Client: Which surface of the target does the binder cover?

Consultant: The target is a mosquito COMM domain-containing protein, and the binder lies mainly across its C-terminal strands and the adjoining helix. All structures and effects here are computed, and none is confirmed by experiment.

Client: These are the sequences.

Target: MHDLLINVTSEQNFGQTVHLLIDYLLEVPKSPTTKQKLSTLLNVPSAGDDLTVTLKLVENLFRQFCLNELTEAELRAHFSNLTAATQATLVDVLEQRKPEVAQFLINEVNAKAHPLMESFDWDVKWIMGNSSLASVREQIATVALNCRGKDQRLQQVRFEMDRARLGEMIRLLEEVGGGGVVDK

Starting binder, our first reference: SSPPSPSYRELVRRALERFYDLGGDPGFYIDEETYEKLLELLSEMPRRDVEAFARQLREVLERVRDQ

This is the structural model for those sequences.
Amino acid sequence: MHDLLINVTSEQNFGQTVHLLIDYLLEVPKSPTTKQKLSTLLNVPSAGDDLTVTLKLVENLFRQFCLNELTEAELRAHFSNLTAATQATLVDVLEQRKPEVAQFLINEVNAKAHPLMESFDWDVKWIMGNSSLASVREQIATVALNCRGKDQRLQQVRFEMDRARLGEMIRLLEEVGGGGVVDK
Amino acid sequence: SSPPSPSYRELVRRALERFYDLGGDPGFYIDEETYEKLLELLSEMPRRDVEAFARQLREVLERVRDQ
């Protein structure tokens, strides 16, 4: 708790990092690309639980502040490990983005209690082809969807696909999500 | 009168069946149980969340492509 955001790689980048934390809060589902950028900026490894716990704690504080459930003084107290100047930057960015966050949170409540997919993770591995040419390398993407069911249990749906199938899956999802429009 | 439009769940089911019907495809490794969970998940997600997911997967594809 006392070490929230203490490891930000640059004070110059702190405002940018806060903006990215807010961007991540607004994402549904949570983007692993944004999470990886945050891992770098916060200097917290994405492997293990430390980043996930940190982001959850920070998100909860940002939500409370933007809903006026947490005062500036209380917010600063949660970040007492940061300098007063850095705390001021945190508050300034949150105040700037507050209408956007508050509207998102109101819409979230009005739409449904919980999204079914909260986030996903991905990894890429190389495999050698089984052809007589032997030199062919194939990339396999492993995707893990982190979902929460009606019973609030976290579930993970895992599958693997090569690059071509990933592309086809993306096109199909764009088609379904866009209501018959495939263009971006 | 015109025929009714397919439901959102039906559109998702049709999209996933194209992948599943290929059977034995080395590019898509999924068992029956996982397929059914994926169908249920995607069909219950709001459309705008499916659209956002597709966009995020495209970012993944670009990173794989650049390697």

What does binder substitution Tyr29Lys do?

Consultant: The modelled interface is essentially unchanged. Lysine loses tyrosine's packing against target Glu160 but keeps the backbone hydrogen bond, which needs no particular side chain. The reference stays.

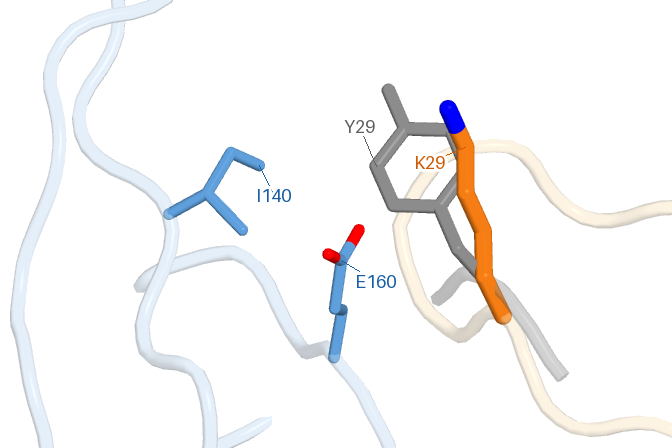
Tyr29Lys beside Ile140 and Glu160, with the old side chain gray, the new one orange and target residues blue. Each close-up shows one of several predicted models, with close polar atoms joined by dashes; the text counts only contacts that most of the models share.

Client: And Arg18Leu/Phe19Tyr/Phe53His?

Consultant: The modelled interface deteriorates sharply, with no reliable placement of the binder. Leucine cannot keep Arg18's salt bridge to target Glu168, and histidine brings polarity to a site among target Met117, Phe120, Leu145 and Leu173. Either might matter, as might the tyrosine.

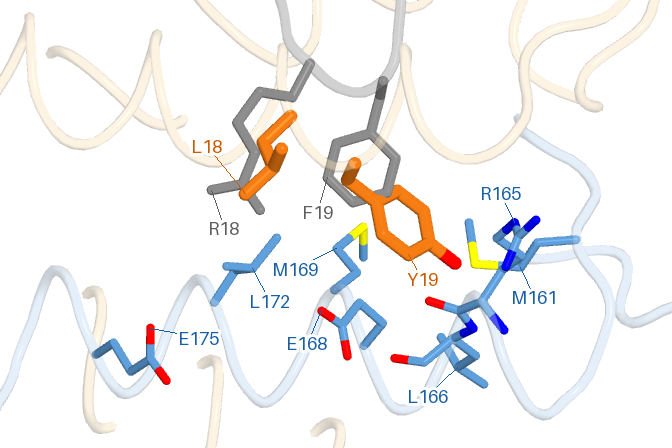
Arg18Leu and Phe19Tyr near target Arg165, Glu168, Met169 and Leu172.

Client: What about Phe19Val/Arg58Thr?

Consultant: The modelled interface improves, making this mutant the reference. Valine keeps phenylalanine's contacts with target Arg165 and Met169 and adds Glu168, while threonine gives up a salt bridge to target Glu174. The binder shifts, bringing its Leu16 and Leu57 against Met169. Smaller side chains may let it settle better, though neither substitution is isolated.

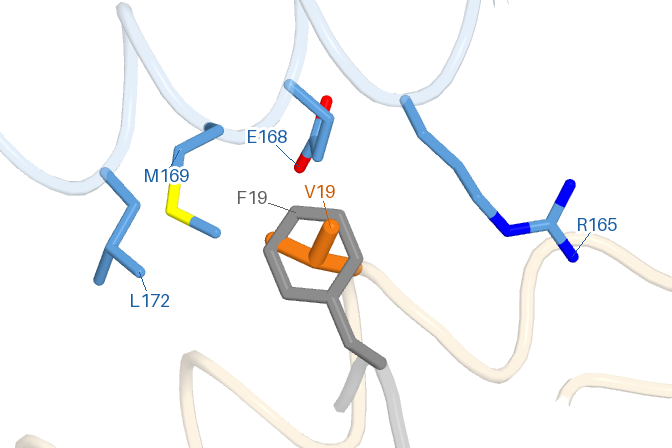
Phe19Val with target Arg165, Glu168, Met169 and Leu172.

Client: How does Tyr29Arg/Glu51Arg/Leu61Lys fare?

Consultant: Again the modelled interface improves, and all three enter the reference. Arg29 trades tyrosine's broader contacts for a salt bridge to target Glu160, retaining the backbone bond. Arg51 hydrogen-bonds to the backbone of target Gly177, which glutamate only grazed. Lys61 preserves leucine's packing on target Leu166 and Ile170 and adds Gly167, despite the like charge of target Arg163 nearby. The credit cannot be divided.

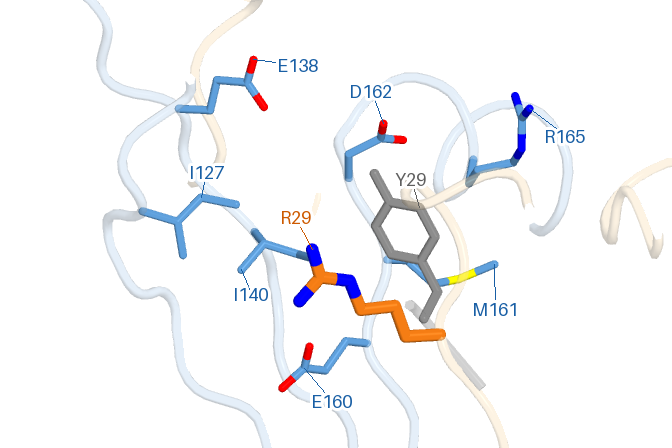
Tyr29Arg near target Glu160, Met161, Asp162 and Arg165.

Client: And Ala54Ile alone?

Consultant: It improves the modelled interface and is carried forward. Alanine touched only target Leu173, whereas isoleucine also reaches Glu174. The larger hydrophobic side chain probably fills spare room against the target helix.

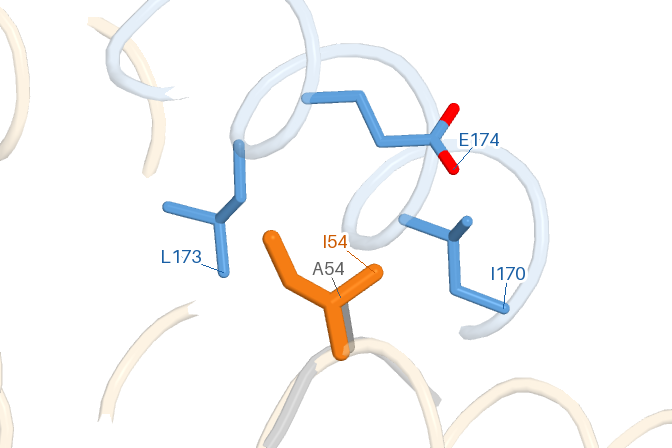
Ala54Ile against target Ile170, Leu173 and Glu174.

Client: What happens with Arg29Glu/Phe53Tyr?

Consultant: The modelled interface deteriorates badly. Glu29 loses both the salt bridge and the backbone bond to target Glu160, plausibly through repulsion. Tyr53 retains target Phe120 and Leu145 but loses Phe159, Met169 and Leu173, suggesting that its hydroxyl suits this greasy pocket poorly.

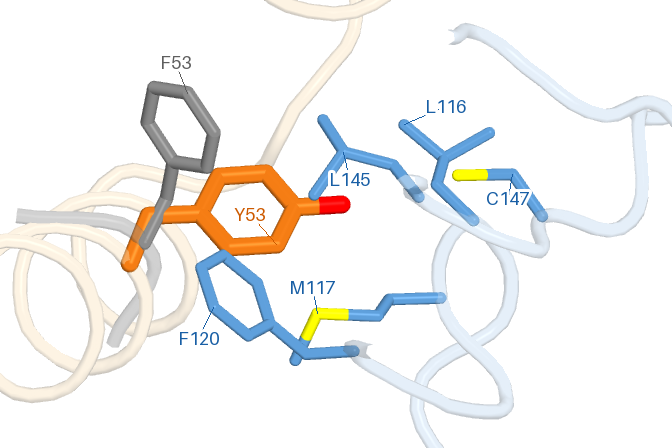
Phe53Tyr near target Met117, Phe120 and Leu145, with the old binder laid onto the new pose.

Client: And Val19Leu/Thr34Val/Lys61Glu?

Consultant: Here the modelled interface deteriorates, even though Glu61 forms a salt bridge with target Arg163. Binder residues 61 and 64 lose their backbone bonds to that arginine, and binder Arg65 loses one to target Gln139, which may outweigh the gain. Leu19 also exchanges target Arg165 for Leu172, and Val34 adds target Phe159, so the cause is uncertain.

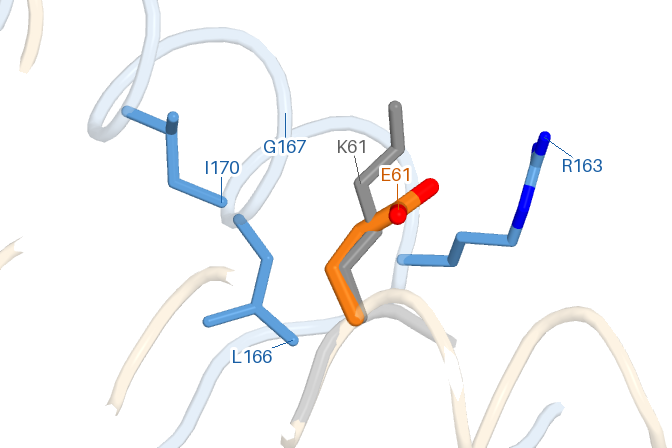
Lys61Glu with target Arg163, Leu166, Gly167 and Ile170.

Client: What of Leu41Phe/Phe53Trp?

Consultant: A large deterioration of the modelled interface follows. Phe41 keeps leucine's contacts and adds target Gln155, but Trp53 loses target Phe120, Phe159 and Met169 while picking up Met117. Tryptophan may be too bulky for the pocket, although Phe41 could contribute.

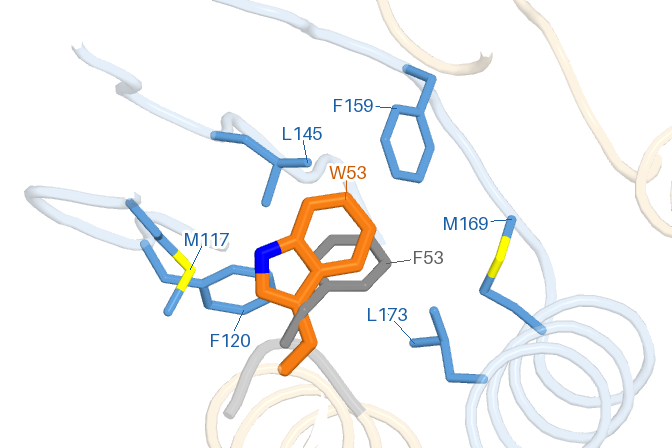
Phe53Trp among target Met117, Phe120, Leu145, Phe159, Met169 and Leu173.

Client: And Phe53Glu by itself?

Consultant: The modelled interface deteriorates severely. The binder shifts, and glutamate touches only target Met117 and Phe120. Burying a charge among hydrophobic residues is costly, and this lone substitution ties the damage to position 53.

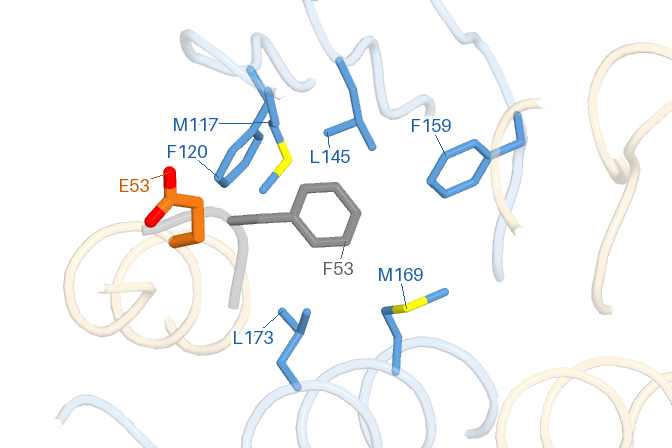
Phe53Glu with target Met117, Phe120, Leu145, Phe159, Met169 and Leu173.

Client: How about Lys61Arg/Gln67Asn?

Consultant: The modelled interface holds steady, and the reference stands. Arg61 still lies against target Leu166 and Ile170 but drops the backbone bond to Arg163, while Asn67 gains a bond to the backbone of target Gln139. These small changes may offset each other.

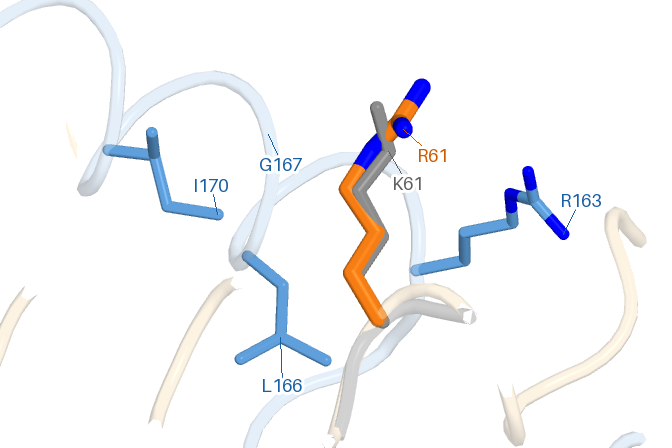
Lys61Arg beside target Arg163, Leu166, Gly167 and Ile170.

Client: And Pro46Phe/Phe53Asp?

Consultant: The modelled interface deteriorates drastically, and the prediction finds no dependable binding arrangement. Aspartate probably shares glutamate's problem in the pocket. Replacing the loop proline, which rested on target Leu116, may add to it.

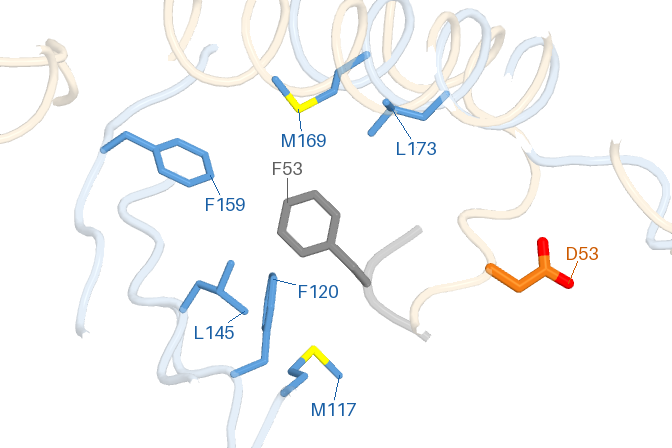
Phe53Asp laid onto the earlier design's pose, near target Phe120, Leu145, Phe159 and Leu173.

Client: What does Leu22Phe/Pro26Gly do?

Consultant: It leaves the modelled interface about level. Phe22 adds target Ala164 to leucine's contacts with Arg165 and Glu168, while Gly26 gives up most of proline's packing on target Ile127, Ile140 and Asp162. Neither is retained.

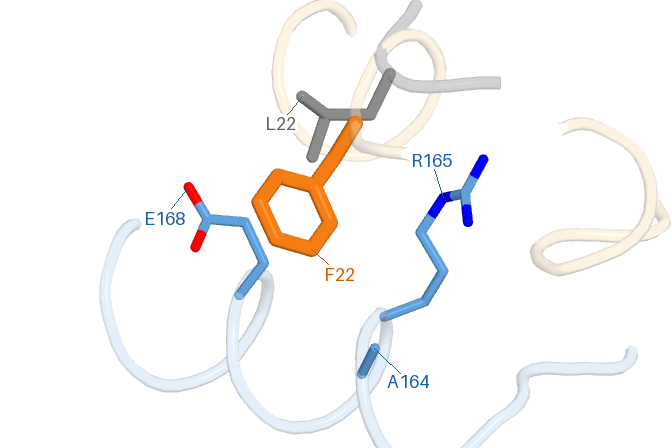
Leu22Phe against target Ala164, Arg165 and Glu168.

Client: And Asp49Asn/Arg51Glu/Ile54Ala?

Consultant: The modelled interface deteriorates greatly. Ala54 loses target Glu174, undoing a substitution that helped on its own, so it probably contributes. Asn49 keeps the bond to target Met117's backbone and adds one to target Val28, while Glu51 touches target Gly177 where arginine only brushed Asp183. These contacts do not explain so large a drop.

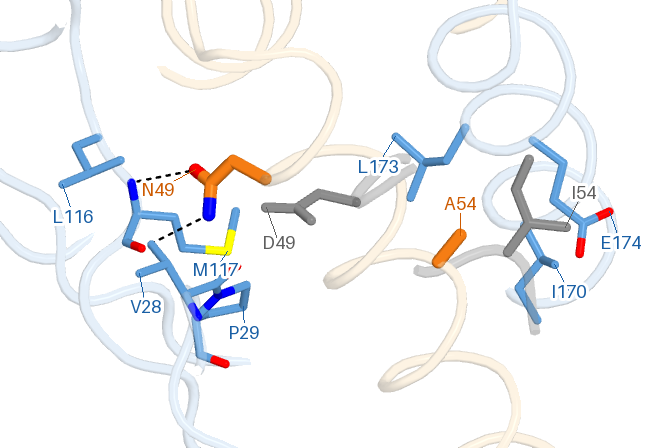
Asp49Asn and Ile54Ala near target Val28, Met117, Leu173 and Glu174.

Client: What about Leu22Ala/Ile30Val/Lys61Ile?

Consultant: There is little change in the modelled interface, so the reference remains. Ala22 still touches target Arg165, Val30 still meets target Phe159, and Ile61 keeps target Leu166 and Ile170. Position 61 apparently needs no positive charge for that packing.

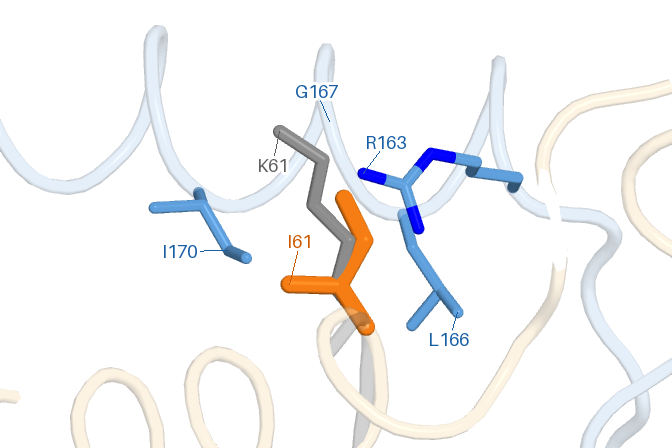
Lys61Ile with target Arg163, Leu166, Gly167 and Ile170.

Client: And Leu22Ser/Arg65Pro?

Consultant: The modelled interface is much the same, and neither is kept. Serine swaps leucine's packing for a hydrogen bond to target Arg165. Proline, lacking a backbone NH, loses the bond to target Gln139 but stays in contact. Both positions seem tolerant.

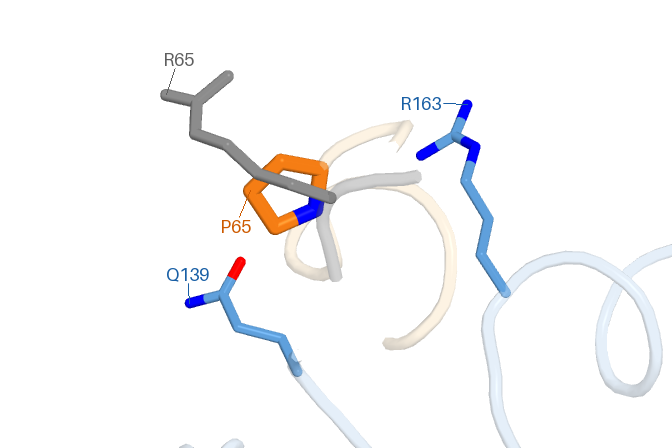
Arg65Pro near target Gln139 and Arg163.

Client: How does Glu44Gln fare?

Consultant: It makes no real difference to the modelled interface. Glutamine preserves the backbone bond to target His114 and the contact with Pro115, neither of which requires a charge.

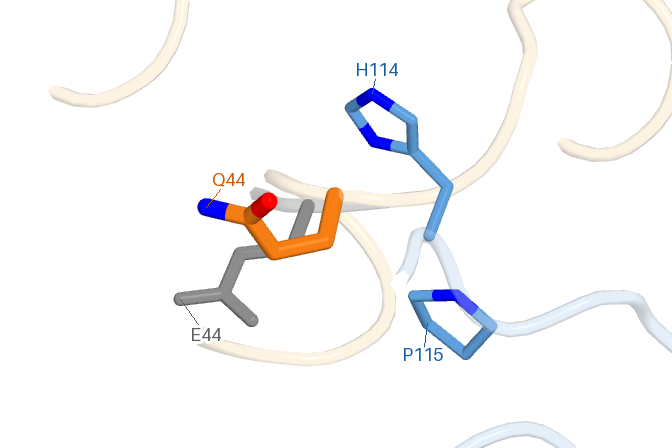
Glu44Gln beside target His114 and Pro115.

Client: Which design is best overall?

Consultant: The reference carrying Phe19Val/Tyr29Arg/Glu51Arg/Ala54Ile/Arg58Thr/Leu61Lys. Its modelled interface is confidently predicted and greatly improved over the start.

Its sequence is: SSPPSPSYRELVRRALERVYDLGGDPGFRIDEETYEKLLELLSEMPRRDVRAFIRQLTEVKERVRDQ

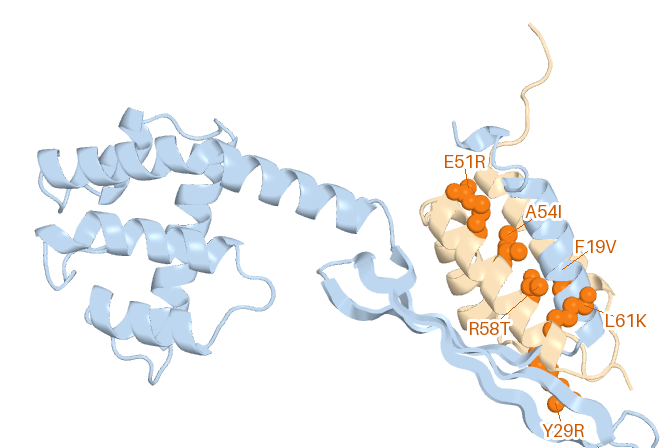
The final complex, with the target pale blue, the binder pale orange and side chains differing from the start as orange spheres.

Client: So what does this target want from a binder?

Consultant: The predictions favor phenylalanine at binder position 53, in the pocket of target Phe120, Leu145, Phe159, Met169 and Leu173. Next door they favor isoleucine over alanine at 54. Binder Phe28, Leu38 and Leu57 extend the hydrophobic contact but are never varied.

They also favor backbone pairing with target Glu160, with arginine at binder position 29, valine at 19 and a side chain at 61 that can cover target Leu166 and Ile170, though the evidence comes from combined substitutions. Binder positions 22, 44 and 65 look permissive.

Above all, the predictions argue against charged, polar or larger side chains at 53 and, more tentatively, against glutamate at 29 or 61 and a return to alanine at 54.